The target is a bacterial protein containing a polymerase nucleotidyl transferase domain, and the sequence here may cover just one domain of it. The site combines hydrophobic side chains on its strands with neighboring helices and loops. The binder is a nanobody of 118 residues.

Target sequence: MDVKNKNKKWKSHKSYLEQLEHIGIHVQQAFLFGSYASGKNDEWSDIDLAIVSKDFIGNRFEDRNKIRKITLQVNSDISPMPYRPEDFNDSDYFVKGILKTGIRIV

Starting nanobody: ELQLVESGGGLVQAGGSLTVSCAASGRTISDDIVGWSRQAPGKERELVAVIGIQGRTKYADTVKGRFTISRDNAKNTLYLQMNSLKPEDTAMYYCAAFDVAIIKYAYWGQGTQVTVSG

Predicted complex (target, then binder):
Amino acid sequence: MDVKNKNKKWKSHKSYLEQLEHIGIHVQQAFLFGSYASGKNDEWSDIDLAIVSKDFIGNRFEDRNKIRKITLQVNSDISPMPYRPEDFNDSDYFVKGILKTGIRIV
Amino acid sequence: ELQLVESGGGLVQAGGSLTVSCAASGRTISDDIVGWSRQAPGKERELVAVIGIQGRTKYADTVKGRFTISRDNAKNTLYLQMNSLKPEDTAMYYCAAFDVAIIKYAYWGQGTQVTVSG
């Protein structure tokens, strides 16, 4: 009875954001940047994605590793760049570029 | 499910103008990230214009200043106004919508052909 609807839900409703939430990462903001945001997109381009969450610890290596399995399962072309909210502002030159030229998706 | 249908393509002389349209159905696109891609013969598909959920627009360098993307929420329709057309703009033009759940452009129309002669 529930198995049919469960299987359909598992295949059609598992989103990147829902899976991150399940492991304790609530995404507050996300931006596409790089080639996917600038209108140039070739077959070898990664999808550069800035992910802002207070649930990241602020160590780039550890934060990327925490979400690596989910990222690969959902879309292996995603190149995530985790940020804590206090680090995601225009005082950082790289972040300033994302804020000016990126496409906000959350 | 979201469906996208392009129209308005055709033959135009170099230096001319043309507007292509993308009618969306199944749900509204007012809060979506939507855009136009093109593919010329023998070339890879390239994203030429995008309009985001905040209304911010982005353009490929090759079309910046000549093309304008806009969205009419009342008609659930996306537009690309193309001015100062060049033979290099000859391509199949596709409407696309971004799927936030899987972080990719997952909804595509069948395309409308734009041919620039001269």

All structures and effects described here come from computation, not experiment. Numbering runs sequentially along each chain rather than following an antibody scheme.

At the start, the binder's CDR3 touches target residues including Tyr16, Leu32, Tyr36, Leu49 and Ile78, while CDR1 and CDR2 meet the target between Leu99 and Ile105. Each mutant is built on, and compared with, the parent sequence, meaning the best design so far. Substitutions are always in the binder.

Ile33→Trp + Ala101→Ser is predicted to make the nanobody bind worse. In the parent, Ile33 of CDR1 rests against target Ile103 and Ile105, while Ala101 of CDR3 touches target Ser15 and pairs backbones with target Tyr16. The mutant has no reliable placement, and either the bulky indole or the added hydroxyl could be responsible.

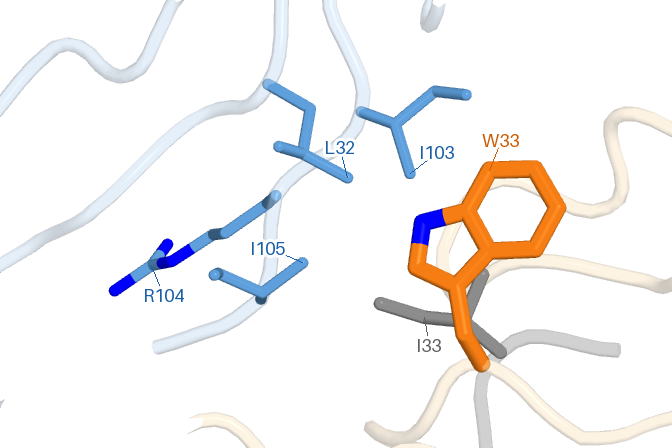
Ile33→Trp beside target Leu32, Ile103, Arg104 and Ile105, with the old side chain gray, the new one orange and the target's residues blue. Dashes in these pictures mark polar contacts in a single prediction; the text counts only contacts that most of the models share.

For predicted binding, Lys58→Ser + Tyr105→Leu is beneficial. Shortening Lys58 in CDR2 removes hydrogen bonds to the backbone of target Lys100 and Thr101, while Leu105 in CDR3 keeps the contact with target Tyr36. The binder shifts and engages its framework: Glu44 forms a salt bridge with target Lys40, Arg45 bonds to the backbone of target Asn41, and Leu47 meets target Ser38. These gains may outweigh the lost bonds. Both substitutions enter the parent sequence.

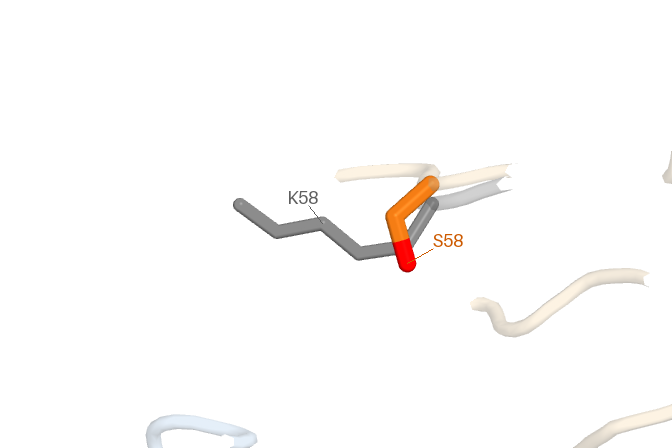
Lys58→Ser, with the old binder laid onto the new pose and no target residue near enough to draw.

The verdict on Phe98→Leu + Ile103→Val is much poorer predicted binding. The parent's Phe98 lies against target Leu32 and Ile47. Its Ile103 nestles among target Tyr16, Leu49 and Ile78, with a backbone hydrogen bond to target Asn75. No dependable complex emerges, perhaps because the smaller CDR3 side chains leave this hydrophobic surface underfilled.

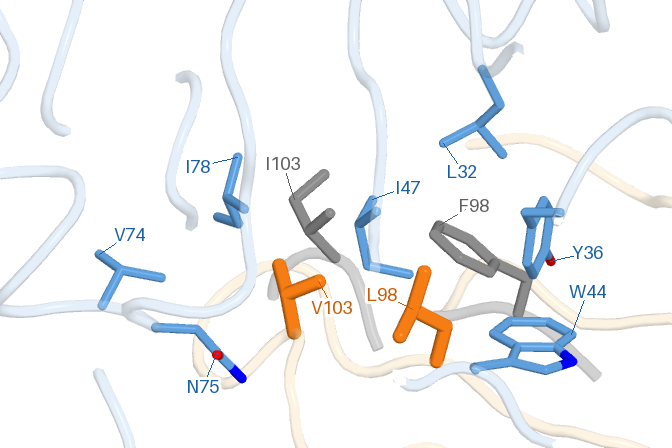
Phe98→Leu + Ile103→Val, with target residues including Leu32, Ile47, Asn75 and Ile78.

The Ile33→Pro + Ile103→Pro mutant is expected to bind far less avidly than the parent. Both isoleucines supply hydrophobic contacts, and the mutant cannot be placed with confidence. Proline restricts the backbone and lacks an amide hydrogen, so it could distort either loop or disrupt the bond to target Asn75.

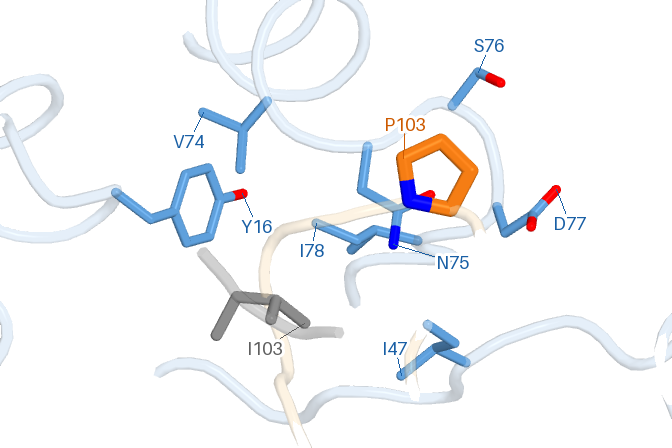
Ile103→Pro, laid onto the parent's pose, near target Tyr16, Asn75 and Ile78.

Phe98→Met + Ile103→Phe makes the modelled binding far worse, leaving no trustworthy pose. A flexible chain replaces the ring against target Leu32, and a ring replaces the branched chain against target Leu49 and Ile78. Both remain hydrophobic, which suggests that shape matters too.

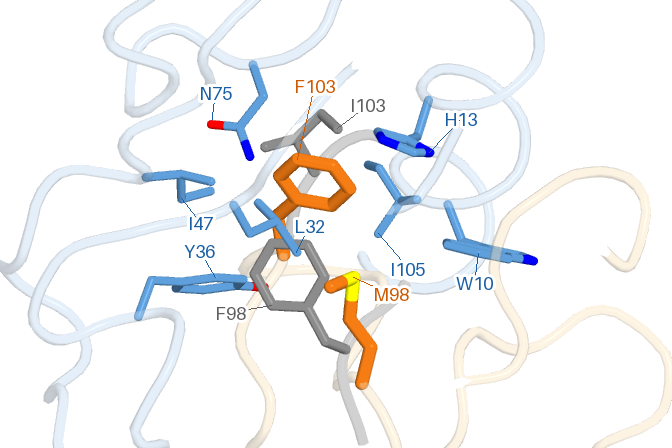
Phe98→Met + Ile103→Phe, with target residues including Leu32, Tyr36, Ile47 and Asn75.

For computed binding, Val100→Trp is very harmful. Val100 in CDR3 normally sits against target Ile105. The large indole may be hard to accommodate there, although without a settled structure the cause stays uncertain.

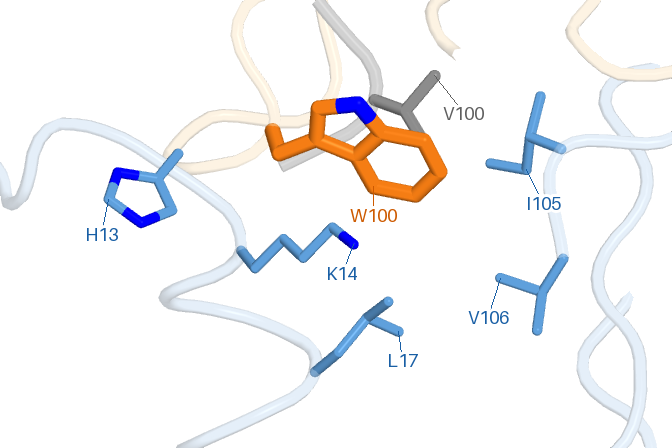
Val100→Trp with target His13, Lys14, Leu17, Ile105 and Val106.

The prediction for Ile53→Tyr + Val100→Tyr is poorer binding. Position 53 in CDR2 trades target Ile105 and Val106 for target Lys4 and Arg104, while Tyr100 still reaches target Ile105. The binder shifts, and its Arg56 gains contacts along target Lys100 to Gly102. However, the framework lets go of target Ser38, Lys40 and Asn41, which may be the greater cost.

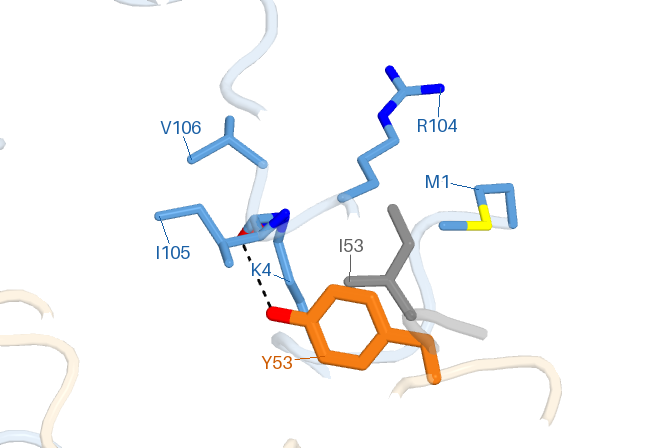
Ile53→Tyr with target Met1, Lys4, Arg104, Ile105 and Val106.

The Ile33→Val + Val100→Ile mutant is predicted to bind much less avidly than the parent. Both original residues touch target Ile105, and one loses a carbon as the other gains one. No convincing pose results, and the contacts do not explain so large an effect from such mild changes.

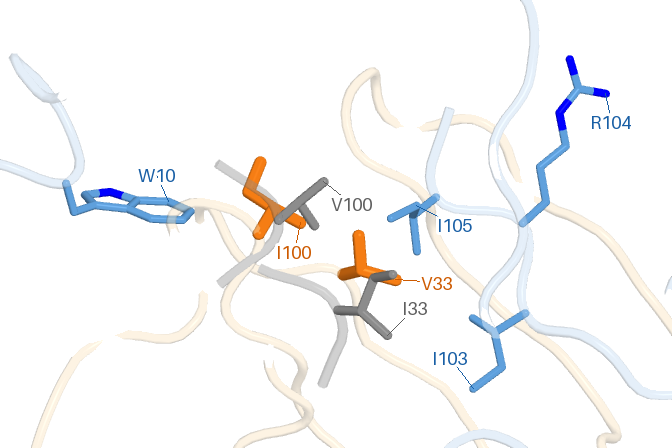
Ile33→Val + Val100→Ile with target Trp10, Ile103, Arg104 and Ile105.

Ile53→Tyr alone is computed to make the nanobody bind far worse. The mutant finds no reliable position, suggesting that target Ile105 and Val106 suit a compact aliphatic neighbor better than a phenol ring. The loss is smaller when Val100→Tyr accompanies it, so the effect appears to depend on context.

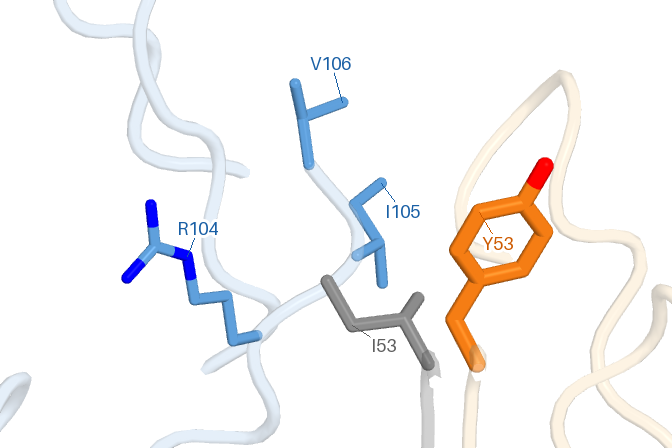
Ile53→Tyr, laid onto the parent's pose, beside target Arg104, Ile105 and Val106.

For expected binding, Ile53→Val + Ile103→Leu is severely damaging. It trims the side chain facing target Val106 and moves the branch point of the one facing target Leu49 and Ile78. Either could spoil a close fit, but the modelled complex is too uncertain to say which.

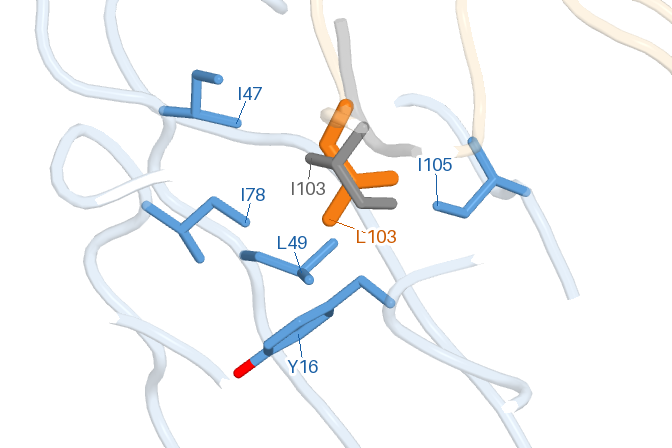
Ile103→Leu with target Tyr16, Ile47, Leu49, Ile78 and Ile105.

The bottom line on Leu105→Phe is improved predicted binding. Phe105 still leans on target Tyr36 and adds a hydrogen bond to it through its own backbone, so an aromatic partner plausibly seats the loop better. Elsewhere, binder Phe98 reaches target Ile105 and binder Arg56 bonds to the backbone of target Leu99. The gain comes even though binder Glu44 nears the like-charged target Asp42, and binder Ile33, Arg45 and Leu47 lose interactions with target Ile103, Asn41 and Ser38, respectively. Phe105 is carried forward.

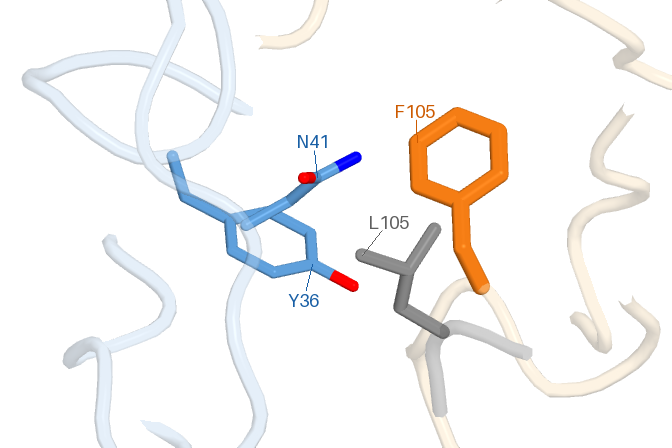
Leu105→Phe beside target Tyr36 and Asn41.

The Arg56→Tyr + Ser58→Lys mutant is expected to bind more avidly than its parent. Arg56 gives up hydrogen bonds to the backbone of target Leu99, Lys100 and Gly102, and its replacement only grazes the surface. The restored Lys58 bonds to the backbone of target Thr101 and lies along target Thr101 to Ile103. Binder Leu47 also pairs backbones with target Ser38, and the unfavorable approach to target Asp42 disappears. Neither substitution is tested alone, and both join the parent sequence.

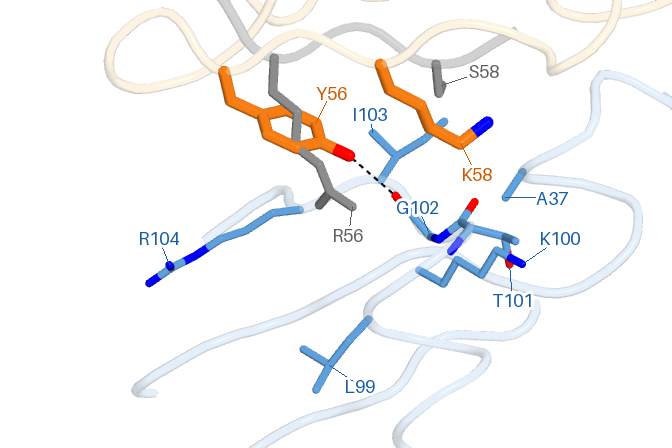
Arg56→Tyr + Ser58→Lys with target Ala37 and the stretch from Leu99 to Arg104.

Ala101→Phe + Lys104→Gly makes predicted binding far worse, with no credible pose. A large ring may crowd the spot where binder Ala101 pairs backbones with target Tyr16. Binder Lys104 only brushes target Tyr36 and Asn75, but glycine there could loosen CDR3.

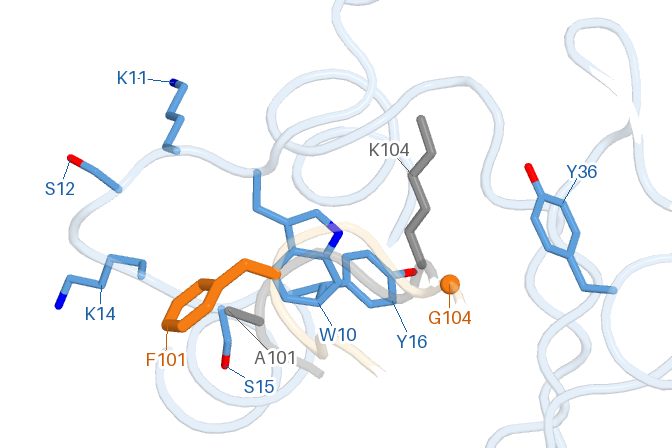
Ala101→Phe + Lys104→Gly, with target residues including Ser15, Tyr16 and Tyr36.

For modelled binding, Val34→Met is essentially inconsequential. Neither side chain at this CDR1 position makes lasting contact with the target, which probably explains the indifference. The parent keeps valine.

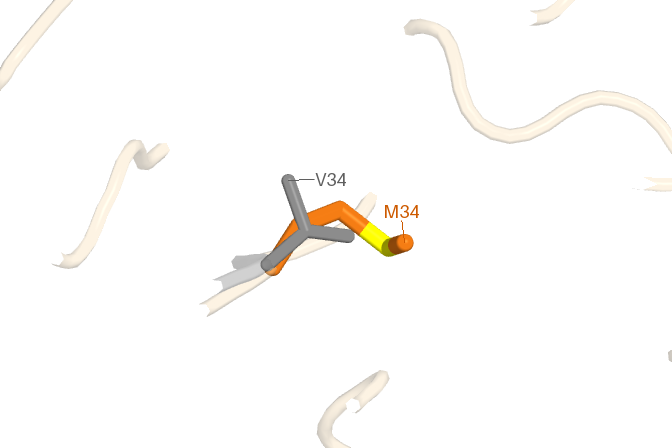
Val34→Met, with no target residue close enough to show.

The computed result for Ile33→Thr + Lys58→Val is poorer binding. Polar Thr33 only skims target Ile105, where isoleucine made hydrophobic contact, and Val58 cannot supply lysine's hydrogen bond to target Thr101. A new contact between binder Leu47 and target Gly39 apparently fails to compensate.

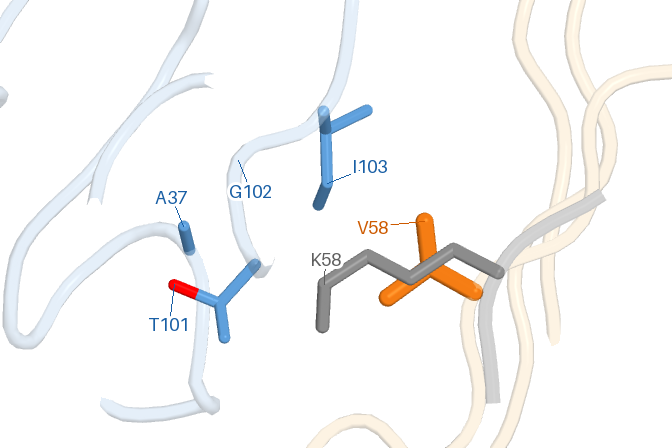
Lys58→Val with target Ala37, Thr101, Gly102 and Ile103.

The Tyr56→Asn + Ile103→Leu mutant is predicted to bind far less avidly than the parent. Binder Leu103 keeps target Tyr16 and Ile78 but exchanges target Leu49 and Ile105 for Val74 and a backbone bond to Asn75. Binder Asn56 bonds to the backbone of target Gly102. As the pose shifts, binder Leu47 leaves target Ser38 for Trp44, and binder Lys58 no longer lies against target Thr101 and Gly102. The new hydrogen bonds seem a poor trade for the lost fit.

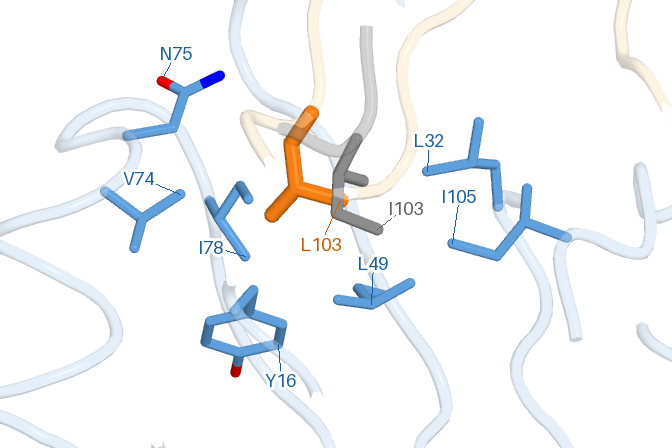
Ile103→Leu, with target residues including Tyr16, Leu49, Val74, Ile78 and Ile105.

The best design overall differs from the start by Arg56→Tyr + Tyr105→Phe, with position 58 back at lysine. Its predicted binding is far better than the start's, and its interface is modelled with confidence.

Final nanobody: ELQLVESGGGLVQAGGSLTVSCAASGRTISDDIVGWSRQAPGKERELVAVIGIQGYTKYADTVKGRFTISRDNAKNTLYLQMNSLKPEDTAMYYCAAFDVAIIKFAYWGQGTQVTVSG

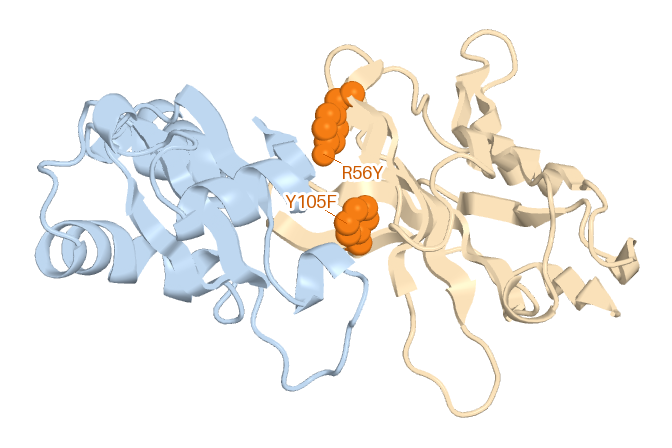
The whole final complex, with the target pale blue, the binder pale orange and side chains that differ from the start as orange spheres.

Against this target, the predictions favor a closely fitted, hydrophobic CDR3. That means Phe98 against target Leu32 and Ile105, Ile103 among target Tyr16, Leu49 and Ile78, and a compact Val100. Small Ala101 and neighboring Ile102 add backbone bonds to target Tyr16 and Asn75. Facing target Tyr36, phenylalanine is preferred over leucine at binder position 105, the only gain traced to a single substitution.

Around that core, they favor isoleucines at binder positions 33 and 53 against the target's last strand, and Lys58, in combination with Tyr56, reaching the backbone of target Thr101. The framework takes part too, with acidic Glu44 opposite target Lys40 and Leu47 pairing backbones with target Ser38.

The clearest things to avoid in the binder are tryptophan at 100 and tyrosine at 53. Every mutant that alters binder Ile33, Phe98, Ala101 or Ile103 also loses predicted binding. Those changes all come in pairs, so blame is uncertain, but the predictions favor leaving these residues alone even when a replacement looks conservative.